Mutating a minibinder against a DUF309 protein

The target was a DUF309 domain-containing protein from an unclassified Anderseniella. Its site was mostly helical, with a hydrophobic patch among charged and polar side chains.

Target sequence: MPDISLPSRAHVPGSGSVPDLVPLERAKDLTPAVTQAAEWQENVPYLYGHDLLQAGYYWEAHEVWEAVWLATPANGPERLLLQALIQNANARLKSGMQRENAAARLYTRVEELRIDLVARLGGQIETYMGVEIGNSHMHYIA

Starting minibinder, 66 residues: QSYSASDFKSVAEIRDFLRQDMHDNAEKLAKRKGMSEEAAKKYIDQILDAMSDSEITDKLEWNFGD

Predicted complex (target, then binder):
């Protein structure tokens, strides 16, 4: 897999700084034509989004994952997962901006999406595309 | 530049707003997908038209939410 470095700094909307788009565009250029769960381990922007999230680059994770989300099948469980991941990144961003009421609302939305995803997958699955979906934290295992 | 769902009369208005935004930025998508801008706009329309109301409101939130 291509090695894509983290951006020079994490972007916070409204901070007056310009986001570092170069590594994001490089990752997004590698988005598969269709986002398929079976191939998640080879999906560069999907994996990079998890690296970004874990490093505290919440705005960037949402940006990269939107490209992945755009390529998901309509009505597929991949779309629900990406929707939940994007909203989770957005919630973490709002919390870092000290917008705790907005963050709380978004975490509630993430939980709704997680429950829908588990139901879509038959109700017994504990992980999906490397994410623990059996609990509200949605931790990325790898 | 921030918007919430309450700034619109309906989800249909939100969908139209998102359509215009994505059309205005279709050149980058077209280049990334290896297609013409006209084909990219058609692709955008197909995606948005297939999205549920909850997907539309979530997309507004993550692209334009305050």
């Amino acid at each position: 897999m291509p090695d894509i470095s983290l951006p020079s700094r994490a972007h916070v909307p409204g901070s007056g700084s310009v986001p570092d788009l170069v590594p994001l565009e490089r990752a997004k250029d590698l988005t598969p034509a269709v986002t398929q769960a079976a191939e998640w381990q080879e999906n560069v922007p999907y994996l990079y989004g998890h690296d970004l999230l874990q490093a505290g680059y919440y705005w960037e994770a949402h940006e990269v994952w939107e490209a992945v989300w755009l390529a998901t099948p309509a009505n597929g469980p991949e779309r629900l997962l990406l929707q939940a991941l994007i909203q989770n990144a957005n919630a973490r961003l709002k919390s870092g901006m000290q917008r705790e009421n907005a963050a709380a609302r978004l975490y509630t939305r993430v939980e709704e999406l997680r429950i829908d995803l588990v139901a879509r997958l038959g109700g017994q699955i504990e992980t999906y595309m490397g994410v623990e979906i059996g609990n509200s934290h949605m931790h990325y295992i790898a | 530049q921030s918007y919430s769902a309450s700034d619109f009369k309906s989800v249909a208005e939100i969908r139209d707003f998102l359509r215009q935004d994505m059309h205005d930025n279709a050149e980058k998508l077209a280049k990334r997908k290896g297609m013409s801008e006209e084909a990219a706009k058609k692709y955008i329309d197909q995606i948005l038209d297939a999205m549920s109301d909850s997907e539309i409101t979530d997309k507004l939130e993550w692209n334009f939410g305050d």

Initially, binder W62 lay against target H62, W69, Q83, I86 and Q87, while binder I47 and M51 met target L70 and W69, respectively. On the binder's first helix, K28 and R32 formed salt bridges with target E25, and R32 also paired with D29. All structures and outcomes here were computed rather than measured, so every binding effect is a prediction.

Step 1. It seemed that N63R left predicted affinity where it was. On the binder's third helix, asparagine had hydrogen-bonded to target E66, whereas arginine only rested against it. The starting design remained the template, the best design so far.

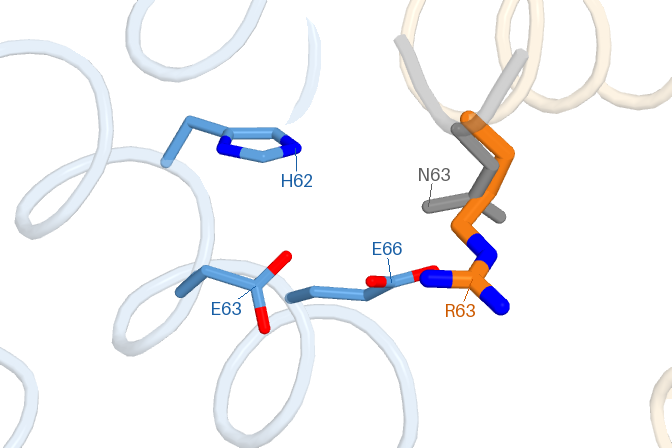
N63R near target H62, E63 and E66, with the old side chain gray, the new one orange and target residues blue. These views use one predicted model apiece and draw its polar contacts as dashes; the text goes by what most predictions agree on, which may be fewer bonds.

Step 2. What happened to modelled binding with Y43I and E61L was that it fell sharply. Y43, on the second helix, had grazed target L70 and A71, but isoleucine made no steady contact. L61 kept touching target L106 but lost the salt bridge to R105, and the binder shifted. Either mutation could have been responsible, and neither was kept.

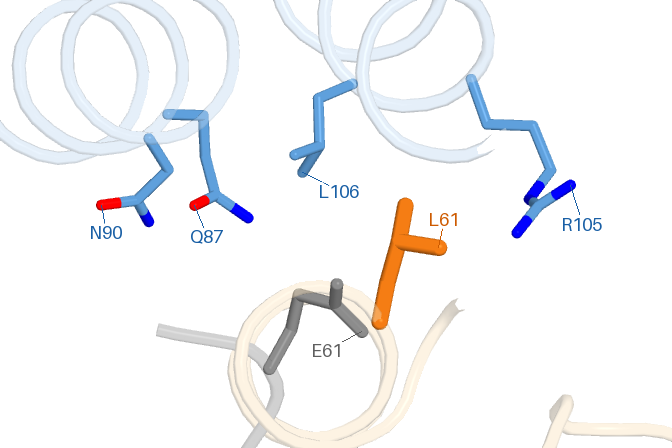
E61L with target Q87, N90, R105 and L106.

Step 3. Following Y43L and N63M, predicted binding was greatly reduced. Neither new side chain held a steady contact, so the light touch on target L70 and A71 and the hydrogen bond to E66 disappeared together. The binder moved, separating its K28 from target E25. Both mutations were dropped.

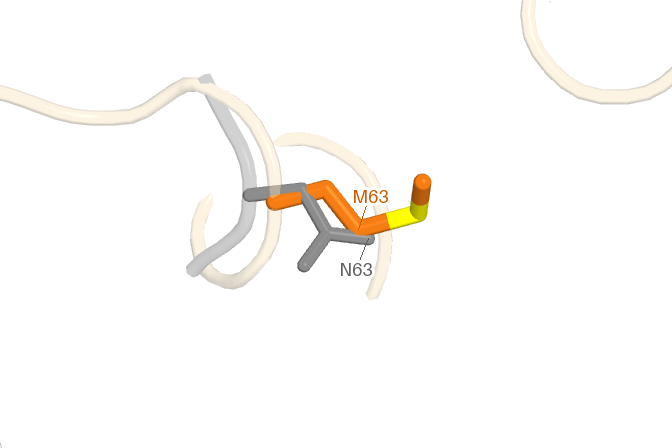
N63M, with the old binder laid onto the new pose and no target residue close enough to draw.

Step 4. Incorporating Y43I and K59H reduced computed affinity severely. Histidine stayed against target W69 and replaced lysine's salt bridge to E66 with a hydrogen bond, while I43 again lost touch with the target. Losing Y43 was common to three large drops, which made it a suspect without isolating it.

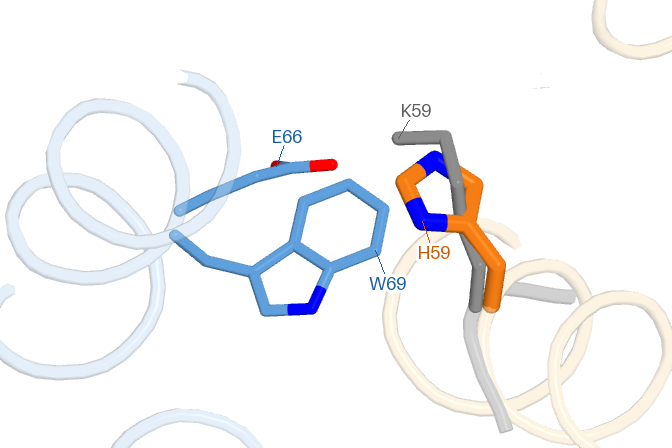
K59H with target E66 and W69.

Step 5. Checked in silico, E61Y with W62F looked like a downgrade. Tryptophan had filled a broad site and hydrogen-bonded to target E66. Phenylalanine, smaller and lacking the ring NH, sat against target N90 and K94 in a shifted pose, and Y61 lost the contacts with R105 and L106. The blame could not be divided, and the template stood.

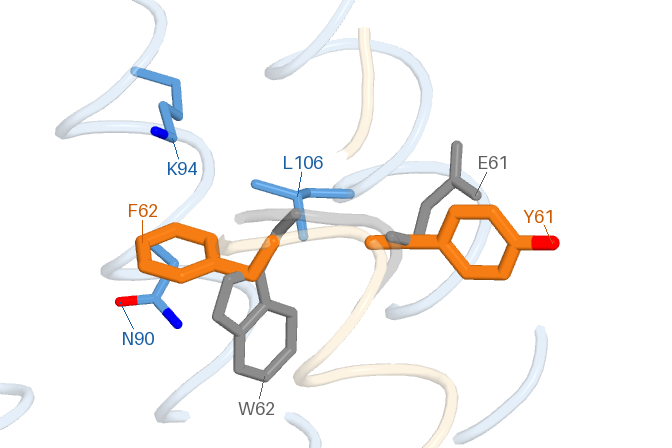
W62F and E61Y with target N90, K94 and L106, the old binder laid onto the new pose.

Step 6. It appeared that K33E left predicted affinity lower. This first-helix lysine had only brushed target A33 and A71. In a shifted pose, glutamate paired with target K28 but also approached the acidic E25 and E63, so repulsion may have contributed. The mutation was discarded.

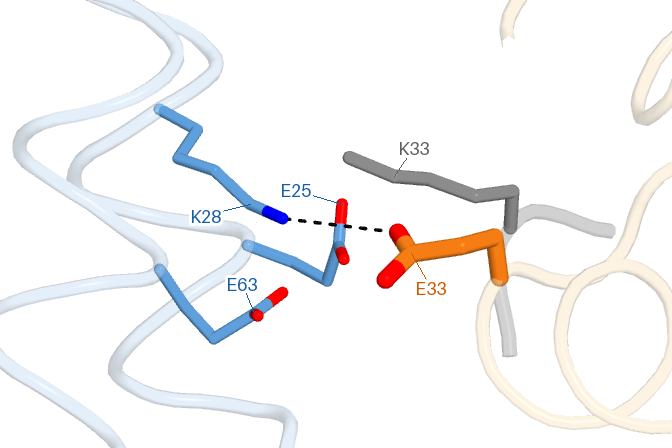
K33E with target E25, K28 and E63, the old binder laid onto the new pose.

Step 7. What happened to computed binding with T57E was that it went up. Neither residue at this third-helix position touched the target steadily, although binder Y43 now settled against target L70. Direct contacts did not explain the gain. T57E entered the template.

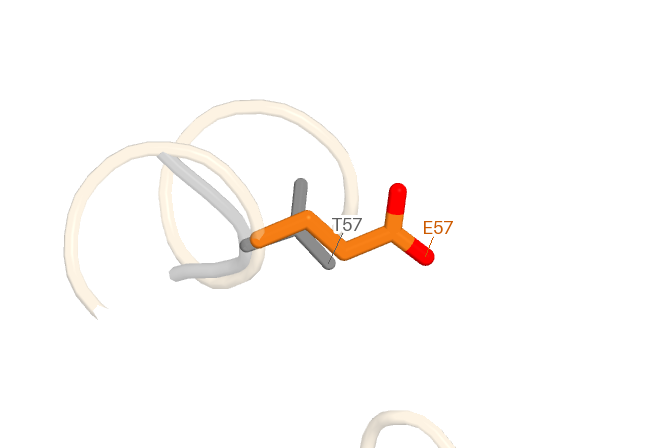
T57E, with no target residue close enough to draw.

Step 8. Following K33R and I47F, predicted binding was enhanced. On the second helix, I47 had reached only target L70, whereas phenylalanine spanned W69, L70 and R79. R33 merely skimmed target A33, L70 and A71. Fuller coverage of the hydrophobic patch was a plausible cause, but neither mutation was tested alone. Both were carried forward.

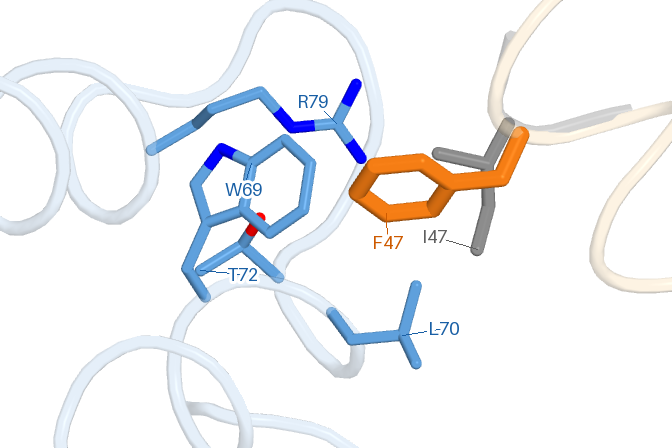
I47F with target W69, L70, T72 and R79.

Step 9. Incorporating L29I and K59I cut modelled affinity sharply. The isoleucines preserved contact with target L70 and W69, respectively, but position 59 lost its salt bridge to target E66, and binder D58 lost its hydrogen bond to Q87. Weaker polar pairing or the poorer fit of beta-branched residues in helices might have mattered. Neither mutation was kept.

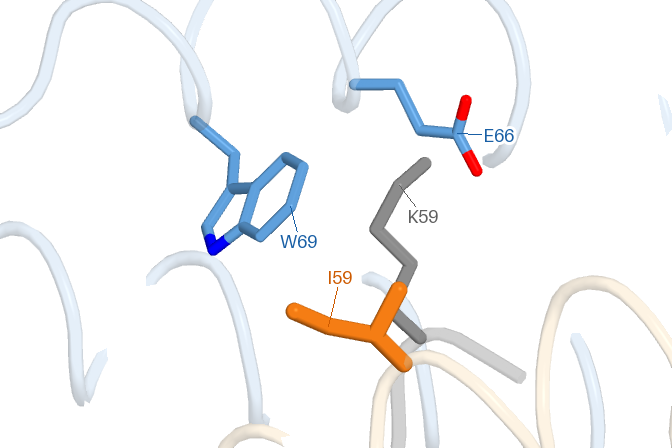
K59I with target E66 and W69.

Step 10. Checked in silico, E55R looked like a major downgrade. The third-helix glutamate had lain against target Q83, but with arginine the binder could not be placed reliably, leaving no new contacts to interpret. Repulsion from nearby target R79 was one possible reason. The template kept E55.

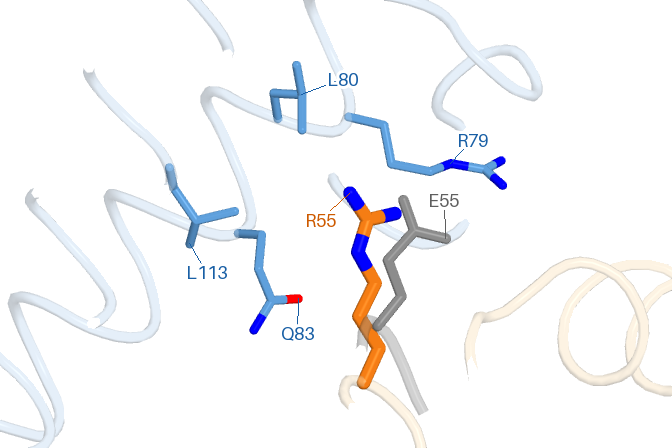
E55R with target R79, L80, Q83 and L113.

Step 11. It seemed that K59V with N63R left predicted affinity about where it was. Valine still touched target W69 but gave up the salt bridge to E66, while R63 formed one in place of asparagine's hydrogen bond. The relocated positive charge may have compensated. The template did not change.

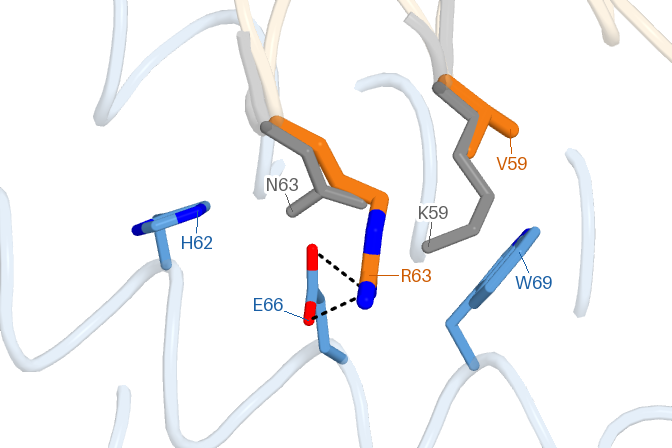
K59V and N63R with target H62, E66 and W69.

Step 12. What happened to modelled binding with Y43L alone was that it dropped steeply. In this template, tyrosine lay against target L70 and hydrogen-bonded to its backbone, whereas leucine hardly reached it. Position 43 therefore mattered by itself, although ring and hydroxyl had been removed together.

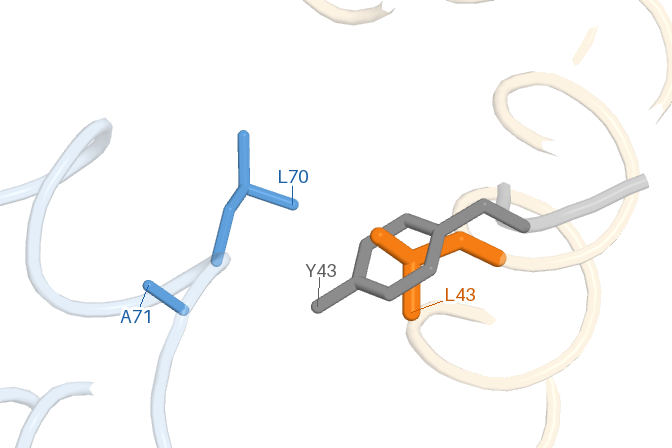
Y43L with target L70 and A71.

Step 13. Following Y43F, predicted binding was essentially unaltered. Phenylalanine lost the hydrogen bond but stayed packed against target L70. Set beside the leucine result, this suggested that the aromatic ring's reach and shape counted for more than the hydroxyl. Y43 stayed in the template.

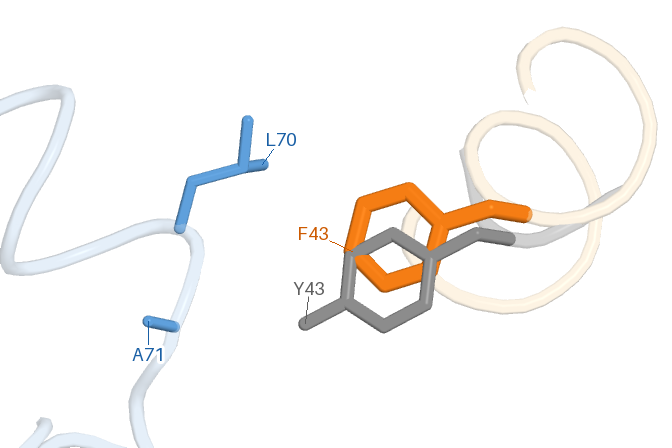
Y43F with target L70 and A71.

Step 14. Incorporating A50L did not appreciably alter computed affinity. At the end of the second helix, leucine turned a glancing contact with target A74 into proper packing. Covering such a small loop residue perhaps buried too little surface to help, and alanine was retained.

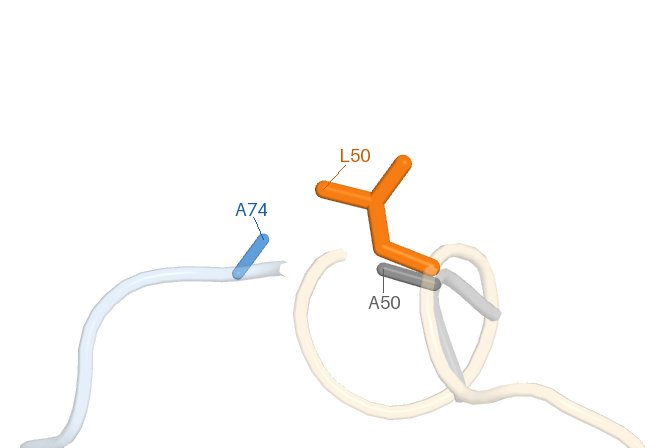
A50L with target A74.

Step 15. Checked in silico, M51L looked like an upgrade. From the loop before the third helix, methionine had touched target W69, while leucine met both W69 and R79. Binder W62 also gained packing against target E66. The less flexible, branched side chain may have fitted this patch more snugly, and it joined the template.

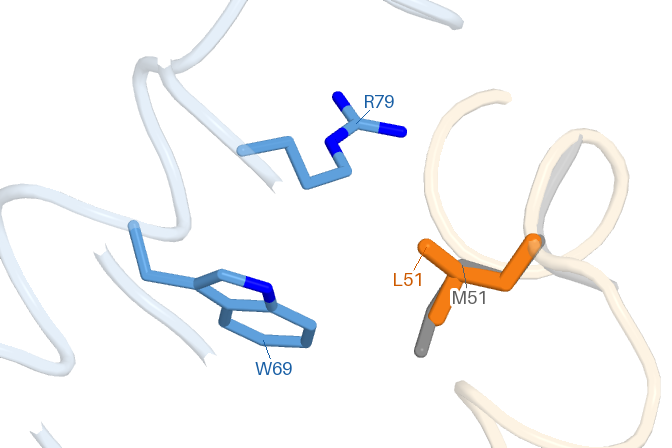
M51L with target W69 and R79.

Step 16. It appeared that R33L left predicted affinity lower. Of arginine's faint contacts with target A33, L70 and A71, leucine kept only the first, and neighbouring binder R32 lost its salt bridges to target E25 and D29. Together with K33E, this hinted that a long, basic residue here helped position the first helix. R33 stayed.

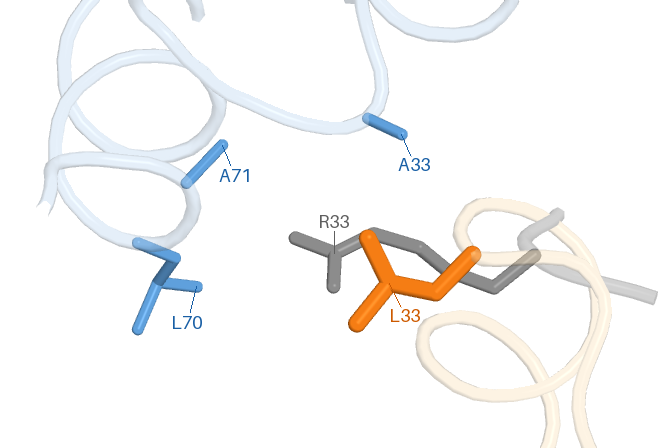
R33L with target A33, L70 and A71.

Step 17. What happened to computed binding with M22I and L29R was that it fell a long way. Both original first-helix residues had rested on target L70. Afterwards I22 had no steady contact, R29 only grazed target E63, and the binder had shifted. Stripping hydrophobic cover from L70 was a likely cause, though the two mutations were not separated. Both were rejected.

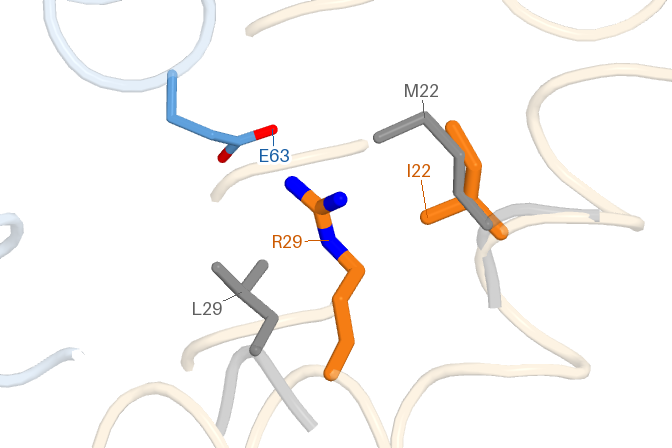
L29R and M22I with target E63, the old binder laid onto the new pose.

The best design was the template from step 15, carrying K33R, I47F, M51L and T57E, and its predicted binding was far better than that of the starting design.

Final sequence: QSYSASDFKSVAEIRDFLRQDMHDNAEKLAKRRGMSEEAAKKYIDQFLDALSDSEIEDKLEWNFGD

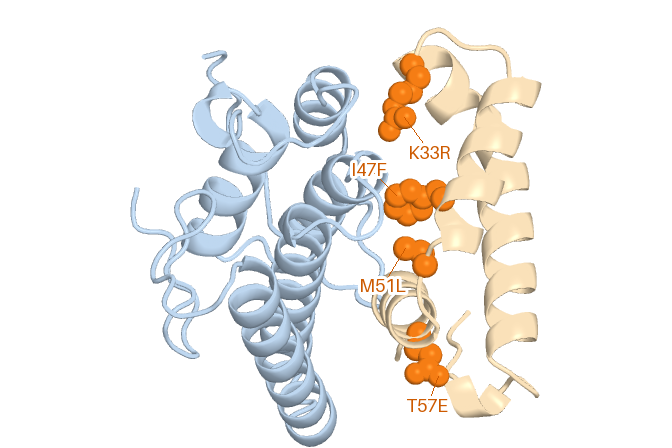
The final complex, with the target pale blue, the binder pale orange and the side chains that differ from the start as orange spheres.

Overall, the predictions favored hydrophobic cover over target W69 and L70, supplied by binder M22, L29, F47, L51 and an aromatic ring at 43, either tyrosine or phenylalanine. On the third helix, the favored design kept the broadly packed W62, an acidic D58 facing target Q83, Q87 and R109, and a basic partner for target E66 at 59, a role that arginine at 63 appeared able to take over. At the edges, binder K28 and R32 met the acidic patch of target E25 and D29, and binder D66 paired with target R99. The predictions also preferred a basic residue at 33 and glutamate at 57, despite little direct contact. They argued against an aliphatic residue at 43, arginine at 55, and glutamate or leucine at 33. Less certainly, because those mutations came in pairs, they also discouraged shrinking W62 or putting a charge at 29.